A nanobody against a MoaD/ThiS family protein from Thermoprotei

The starting design was a nanobody (VHH) of 122 residues, set against helices and a neighbouring loop of a MoaD/ThiS family protein from Thermoprotei. All structures and changes in binding described here were predicted by computer, not measured.

Target sequence: MKVKIRLYALLKDLYGLSEEVLEFNEDRVSVEKILQKISEKNDKIRDFMRSRGESIIILLNGVYAPPDTLVRDGDTLDLLPPASGGS

Starting design: QVQLVESGGGLVQAGGSLRLSCAASGLTYRIGVMGWFRQAPGKEREFVAAIRAAGGAEYADSVKGRFTISRDNSKNTQYLQMNSLKPEDTAVYYCAARLNWFGDLSEGFKYWGQGTQVTVSS

In silico complex, binder last:
């Protein structure tokens, strides 16, 4: 399966690319597996995941997706850093 | 406030089985890792097993092949099936949780239950 990942703001800066198509042998993979793969490729992303991984906002085709969500061929995964505290 | 409530402990003969449950409440997010630790009298608390939201699990060497961890994400509940119990498994078993799913499954737990006693008689 193939999935497009898109990274925003701080995560884009850490990753060095705003988007990438990732390929997996399985027909379906979890959001966790996708984030593990990019963490293996990039030390800055790995450090962020280790310290604040639960704070990443994850959208699967525009909809909030918890880490156990299964991703299929042709899906788009948007990864956003946490919003500032705002108030 | 996150609360973890264990159940299923008790007295069992060696060779027997028990199933522990732990339900989490008070969370607005998926728990990244749920796990079990145990503490025998006079010993330090030790890692038993943990499981990620997507199902990846790790076990202490002393329980591999005998214990199985699972979770039901819709209920924020994890289970520990303990088979082939030995007197050495006697301990208070603590449910544990952390929000971050990433990293080593044996550390970084921030939420803890009050514990449930498991006693294995010879």
């Amino acid at each position: 399966m193939k999935v497009k990942i898109r990274l925003y703001a701080l995560l884009k800066d850490l990753y060095g690319l705003s988007e990438e198509v990732l390929e997996f042998n399985e027909d379906r993979v979890s959001v966790e597996k996708i984030l593990q793969k990019i963490s293996e490729k990039n030390d800055k992303i790995r450090d962020f995941m280790r310290s604040r991984g639960e704070s990443i906002i994850i959208l699967l085709n525009g909809v909030y997706a918890p880490p156990d969500t299964l991703v299929r061929d042709g899906d788009t995964l948007d990864l956003l850093p946490p919003a500032s505290g705002g108030s | 406030q996150v609360q973890l409530v264990e159940s299923g402990g008790g007295l069992v003969q060696a060779g027997g089985s028990l199933r522990l449950s732990c339900a989490a409440s008070g969370l607005t997010y998926r728990i990244g890792v749920m796990g079990w630790f145990r503490q025998a009298p006079g010993k330090e608390r030790e890692f038993v097993a943990a499981i990620r939201a997507a199902g990846g699990a790790e076990y202490a060497d002393s329980v591999k092949g005998r214990f199985t961890i699972s979770r039901d994400n819709s209920k924020n509940t994890q289970y520990l099936q303990m088979n082939s119990l030995k007197p050495e498994d006697t301990a208070v078993y603590y449910c544990a949780a952390r929000l971050n799913w990433f990293g080593d499954l044996s550390e970084g737990f921030k939420y803890w239950g009050q514990g449930t006693q498991v006693t294995v008689s010879s």

Numbering runs sequentially along each chain, without an antibody numbering scheme. In CDR3, W101 lay against the target's E32, L35, Q36, M49 and P67, and F102 against its S39, R46, M49 and R50. Binder N100 hydrogen-bonded to the backbone of target M49 and R50, while binder L99 touched target E54. In CDR2, R52 rested on the target's E32, to which the backbones of binder A53 and A54 made hydrogen bonds. The target's D68 formed a salt bridge with R30 of CDR1 and a hydrogen bond with framework N73.

Each trial mutated the baseline, meaning the best design so far, and was compared with it.

Trial 1. R52T, in CDR2, came out far behind in the prediction. The arginine had lain against the target's E32, placing a long, positive side chain beside an acidic one. Threonine has neither the reach nor the charge, which may explain the loss, although the variant could not be placed reliably on the target.

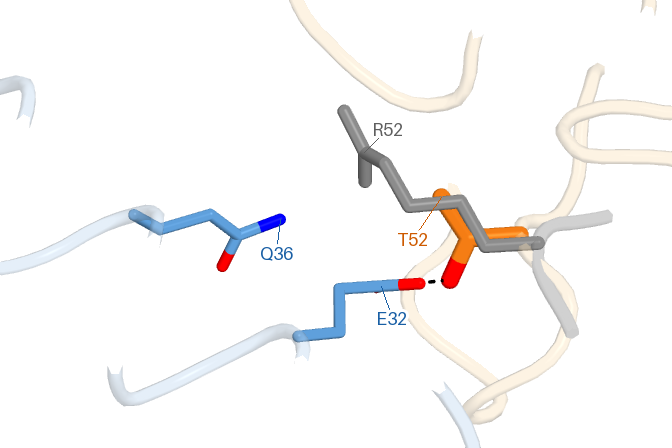
R52T near target E32 and Q36, with the old side chain in gray, the new one in orange and the target's residues in blue. Only one of the repeated predictions is pictured each time, with dashes for its possible hydrogen bonds; some don't hold up in repeat predictions, and the text doesn't count them.

Trial 2. With F102I, in CDR3, predicted affinity fell sharply. The phenyl ring had spanned the target's S39, R46, M49 and R50, and no dependable binding position emerged for the isoleucine variant. Both side chains are hydrophobic, so shape probably mattered: a flat ring can lie along methionine and arginine chains in a way that a branched aliphatic group cannot.

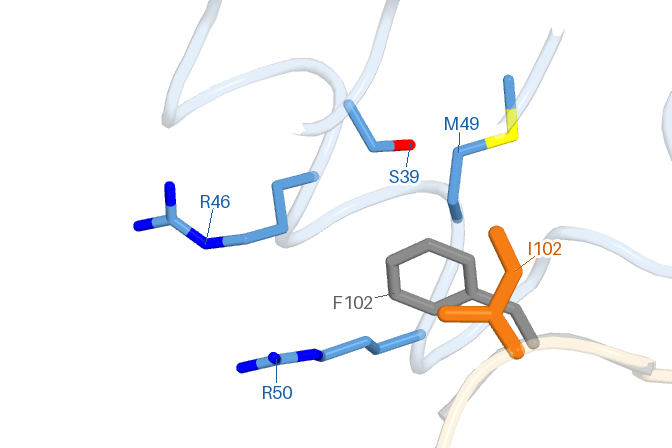
F102I with target S39, R46, M49 and R50.

Trial 3. R30Q in CDR1, combined with R52T, was predicted to impair binding. Binder R30 had covered the target's P66, P67 and D68, and neutral glutamine could not keep the salt bridge to D68. The loss was smaller than with R52T alone, but the complex was too uncertain to show why.

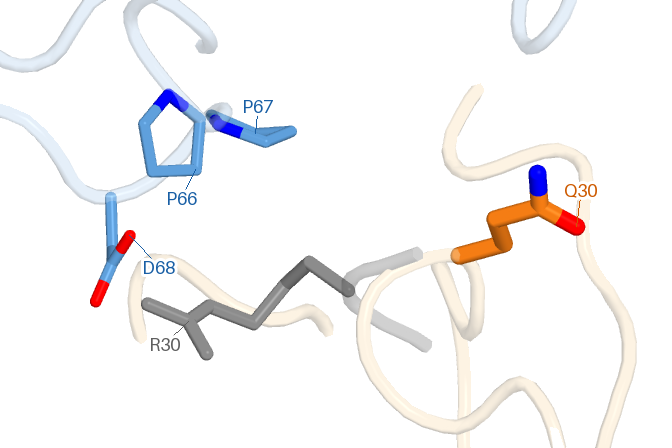
R30Q with target P66, P67 and D68.

Trial 4. A54R, in CDR2, came out behind in the prediction. The alanine had sat against the target's E32 and D68, with its backbone bonded to E32. Two acidic neighbours might seem to invite an arginine, yet the variant had no trustworthy placement. A plausible reading is that the loop approached too closely to leave room for a large side chain.

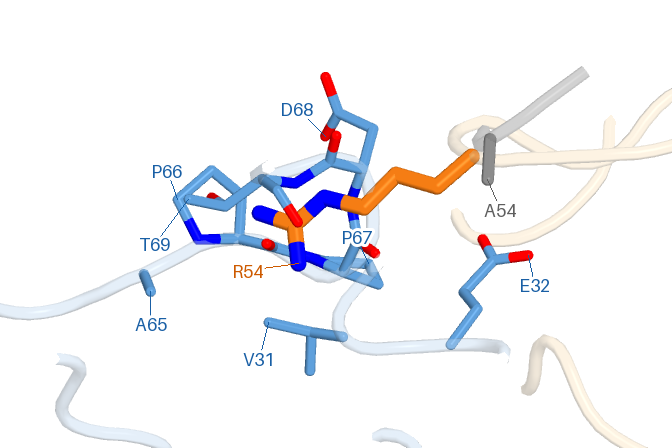
A54R laid onto the earlier design's pose, near target E32, P66, P67 and D68.

Trial 5. Predicted affinity rose with W101I, in CDR3. Isoleucine kept the tryptophan's contacts with target E32, L35 and P67, gave up M49, and met Q36 through a backbone hydrogen bond. Elsewhere, binder R52 gained a salt bridge with target E32, and binder Y29 reached target Y64. Binder R30 left the target's P67 and D68 to hydrogen-bond with the backbone of its E54, and binder A53 also lost touch with D68. The smaller hydrophobic side chain apparently let the loops settle differently. This design became the baseline.

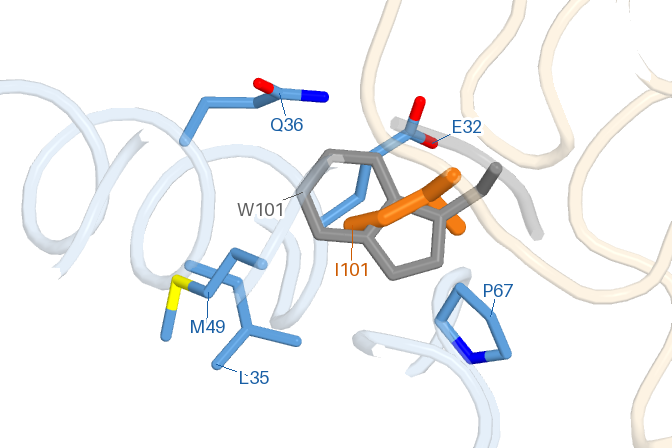
W101I with target E32, L35, Q36, M49 and P67.

Trial 6. N100M, in CDR3, was predicted to impair binding severely. In the baseline, the asparagine hydrogen-bonded to the backbone of target M49 and R50, touched G53 and E54, and also bonded to E54. Methionine has no amide with which to serve these polar partners, a likely cause of the loss, though its own position remained unresolved.

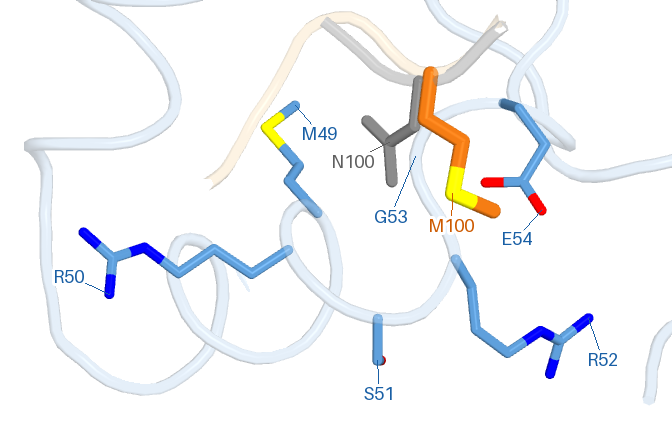
N100M laid onto the earlier design's pose, beside the target stretch from M49 to E54.

Trial 7. The pair R30L and I101F came out well behind in the prediction. Leucine could not reproduce the arginine's hydrogen bond to the backbone of target E54, and phenylalanine put a ring where isoleucine had fitted against target E32, L35 and P67. With both changed at once and no credible complex, the loss could not be assigned to either.

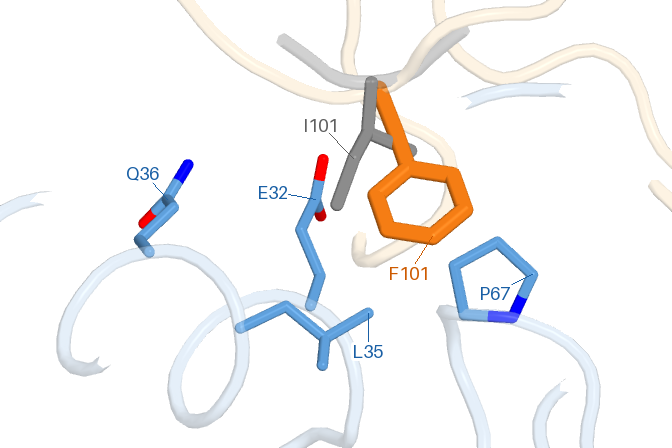
I101F with target E32, L35, Q36 and P67.

Trial 8. A54V lowered predicted affinity steeply. The alanine had rested against target E32 and bonded to it through its backbone, and the valine variant found no convincing position. Valine adds just two methyl groups, but they sit close to the main chain and could have disturbed that bond. Together with A54R, this suggested a need for a small residue.

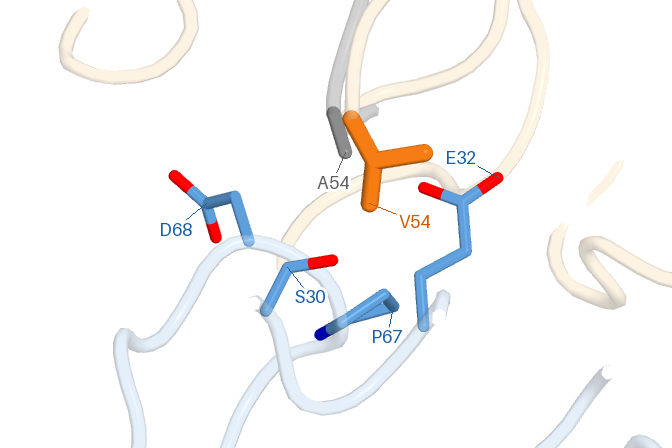
A54V laid onto the earlier design's pose, near target S30, E32, P67 and D68.

Trial 9. V33P in CDR1 and G56S in CDR2 together came out ahead in the prediction. Neither position made lasting contact with the target before or after, and the salt bridge from binder R52 to target E32 disappeared, so the contacts did not explain the gain. Proline restricts the backbone and serine is less flexible than glycine, so either might have steadied a loop. Both were carried into the new baseline, alongside W101I.

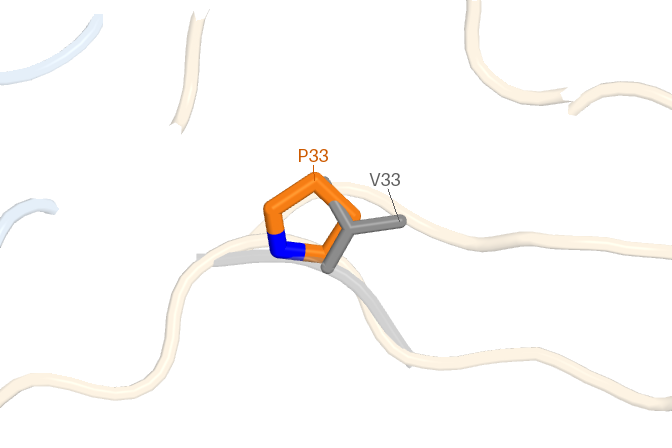
V33P, with no target residue close enough to be drawn.

Trial 10. Predicted affinity dropped heavily with F102G. By this stage the ring lay among the target's L35, Q36, S39, M49, R50 and G53. Glycine removed the whole side chain, and the variant could not be positioned with confidence. As with F102I, the result suggested that this broad patch needed the ring to cover it.

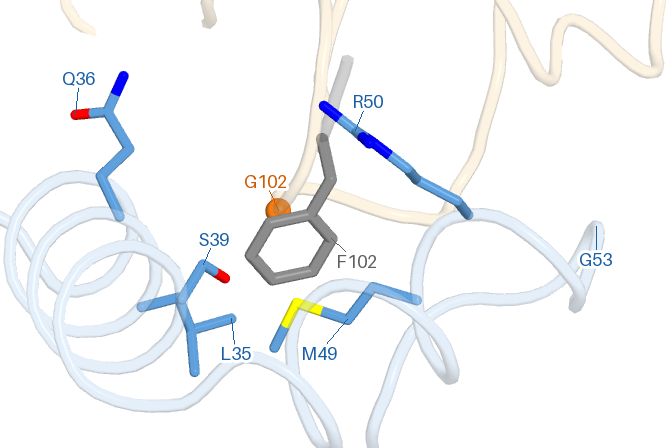
F102G with target L35, Q36, S39, M49, R50 and G53.

Trial 11. R52P in CDR2, with L99R in CDR3, was predicted to impair binding greatly. The binder's R52 had leaned on target E32, and its L99 on target E54. Arginine at 99 offered a complementary charge, while proline at 52 removed one and constrained the backbone next to the alanines that bonded to E32. No reliable complex resulted, and the two effects could not be separated.

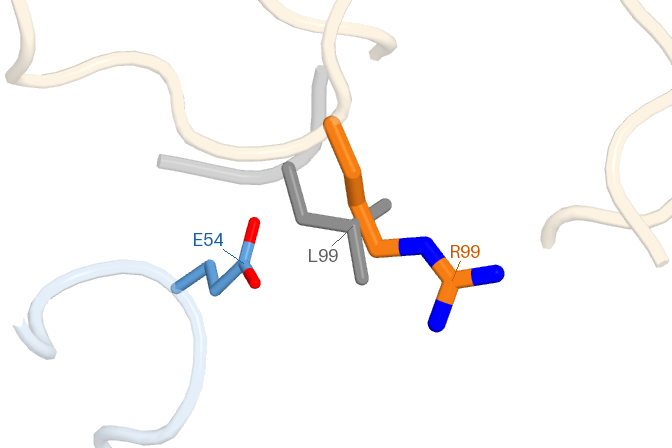
L99R with target E54.

Trial 12. Y29F in CDR1, paired with I101V, came out behind in the prediction. The tyrosine had only grazed target P66 and P67, and phenylalanine made no stable contact. Valine kept the backbone bond to target Q36 and the contact with P67 but lost E32 and L35, as might be expected from a side chain one carbon shorter. Binder L99 also parted from target E54, and binder F102 from target Q36.

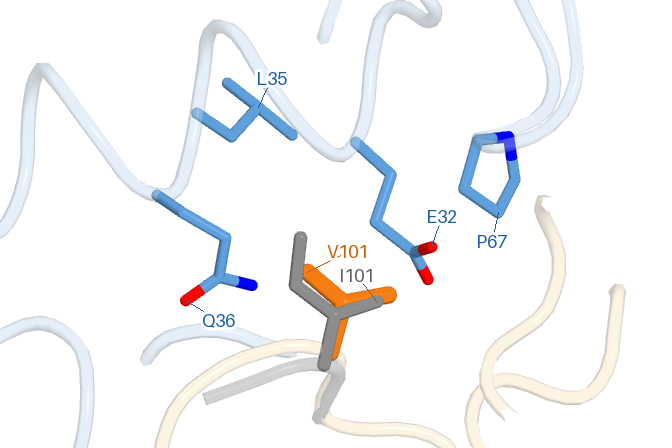
I101V with target E32, L35, Q36 and P67.

Trial 13. With N100V, predicted affinity fell a long way. Valine is near asparagine in size, but its side chain cannot hydrogen-bond to the backbone of target M49 and R50 or to E54. The variant's placement was uncertain, as with methionine, and the two losses pointed to a need for polar chemistry here.

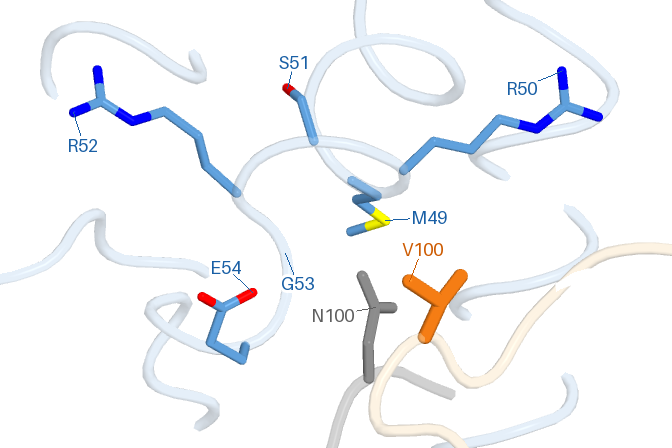
N100V beside target M49, R50, G53 and E54.

Trial 14. I101L was predicted to impair binding. Like valine, leucine retained the backbone bond to target Q36 and the contact with P67 while losing E32 and L35, and binder L99 again left target E54. Leucine and isoleucine are isomers, so the difference probably lay in where the chain branches. Isoleucine seemed to combine the length and shape needed to reach the helix.

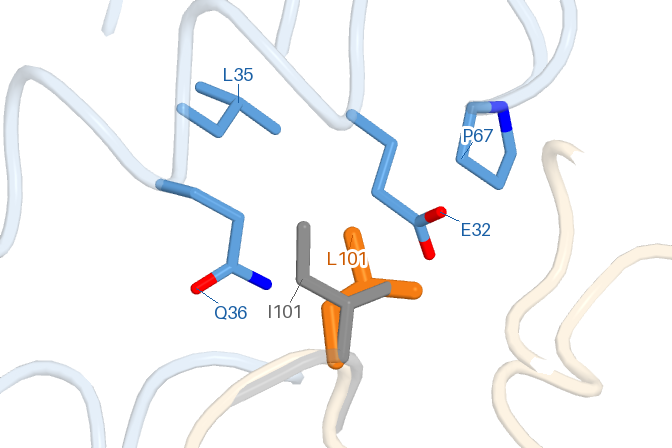
I101L with target E32, L35, Q36 and P67.

Trial 15. Y29I and N100S together came out far behind in the prediction, with no well-defined complex. The tyrosine had made only marginal contact with target P66 and P67, whereas the asparagine had bonded to target M49, R50 and E54. Serine is polar but shorter, and may have been unable to span those partners. That would fit the other losses at position 100, though a part for Y29I could not be excluded.

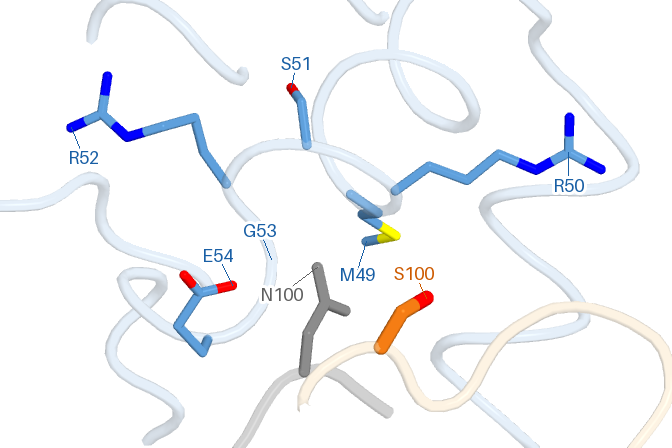
N100S beside target M49, R50, G53 and E54.

Trial 16. Predicted affinity fell sharply when R30S was combined with I101F. Serine was probably too short to replace the arginine's bond to the backbone of target E54, and phenylalanine again replaced the isoleucine lying against target E32, L35 and P67. The binding position was unresolved. Since both trials containing I101F also removed binder R30, the ring's own effect remained unknown.

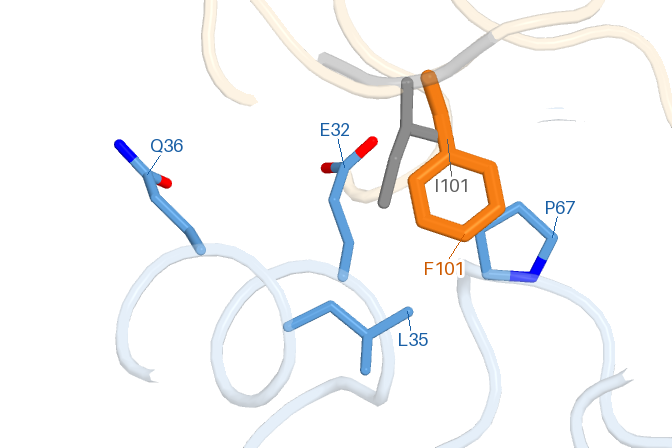
I101F with target E32, L35, Q36 and P67.

Trial 17. Y29F alone came out about level in the prediction. The faint contact with target P66 and P67 faded, while binder R30 picked up a contact with P66. The tyrosine's hydroxyl therefore seemed dispensable, which pointed to I101V as the main source of the loss in trial 12. The baseline kept its tyrosine.

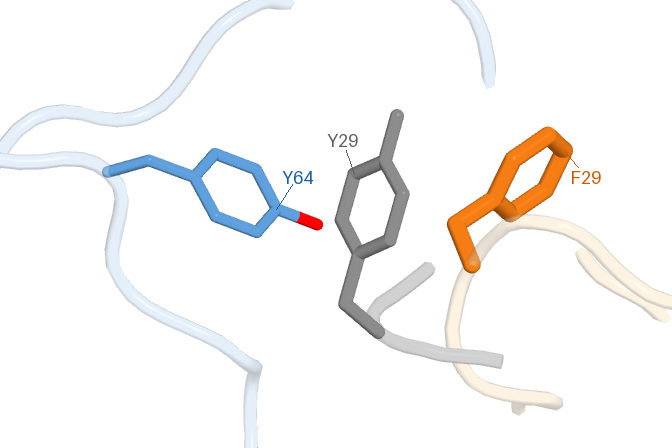
Y29F with target Y64.

Trial 18. F102Y with G103E, both in CDR3, was predicted to impair binding severely. Tyrosine kept the ring but brought a hydroxyl into the patch around target L35 and M49. Glutamate replaced a glycine that had just brushed target R50, offering an opposite charge at the cost of bulk and backbone freedom. Either could have been responsible, and the predicted complex was too doubtful to distinguish them.

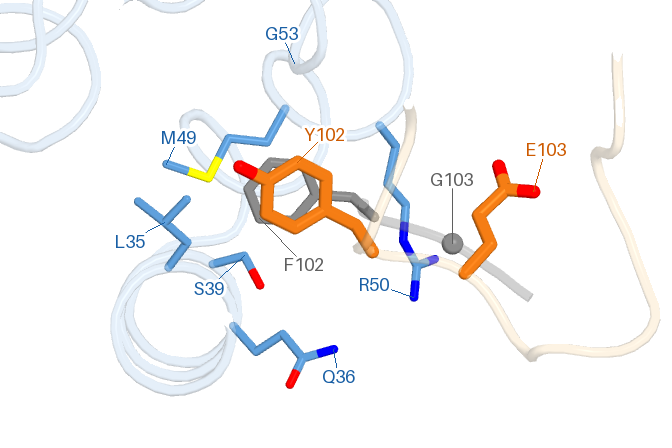
F102Y and G103E with target L35, Q36, S39, M49, R50 and G53.

Trial 19. R30L alone came out far behind in the prediction and could not be placed reliably. The arginine had hydrogen-bonded to the backbone of target E54, which a leucine side chain cannot do. A long hydrogen-bond donor thus appeared important here, and R30L could have accounted for the loss in trial 7 without any contribution from I101F.

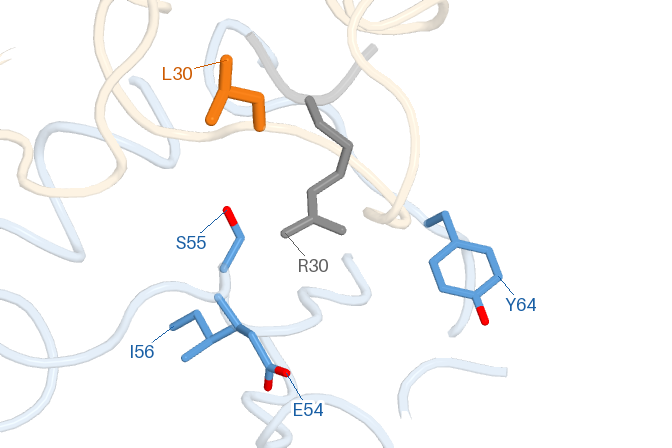
R30L with target E54, S55, I56 and Y64.

The best design was the baseline established in trial 9, carrying V33P, G56S and W101I. It came out far ahead of the start in the prediction, and its modelled interface was of moderate confidence.

Final design: QVQLVESGGGLVQAGGSLRLSCAASGLTYRIGPMGWFRQAPGKEREFVAAIRAAGSAEYADSVKGRFTISRDNSKNTQYLQMNSLKPEDTAVYYCAARLNIFGDLSEGFKYWGQGTQVTVSS

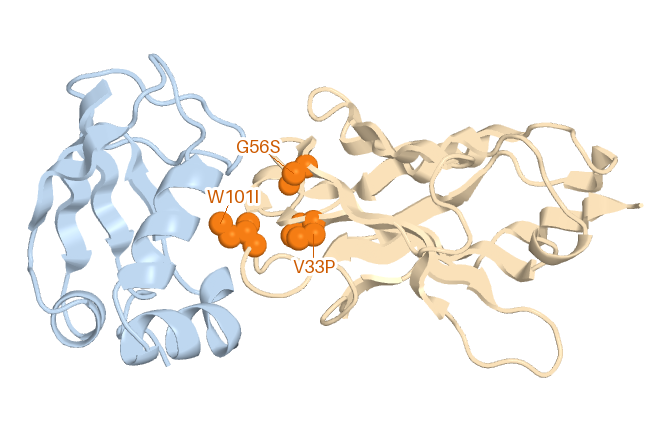
The whole final complex, with the target in pale blue, the binder in pale orange and the side chains that differ from the start as orange spheres.

For this target, the predictions favored a closely fitted CDR3. Binder position 100 called for asparagine, whose amide could bond to the backbone of target M49 and R50 and to E54. Position 101 did best with isoleucine against target E32, L35 and P67, ahead of tryptophan, leucine and probably valine. Position 102 called for phenylalanine across the helical patch that included target L35, M49 and R50.

Around this core, the predictions favored arginine at binder position 30, reaching the backbone of target E54, and at 52, beside target E32. They also favored a small alanine at 54, whose backbone joined that of binder A53 in bonding to E32. The binder's L99 and K110 met target E54, the latter through a salt bridge, and its N73 bonded to target D68, though none of these was tested alone. Binder P33 and S56 were favored as a pair, without steady target contact.

The changes to avoid, on these predictions, were added bulk at binder position 54, loss of the amide at 100 or the ring at 102, and replacement of either arginine with a shorter, neutral residue. Placing a new charge near an opposite one on the target brought no predicted gain in any variant that did so; fit and hydrogen-bond geometry appeared to matter more.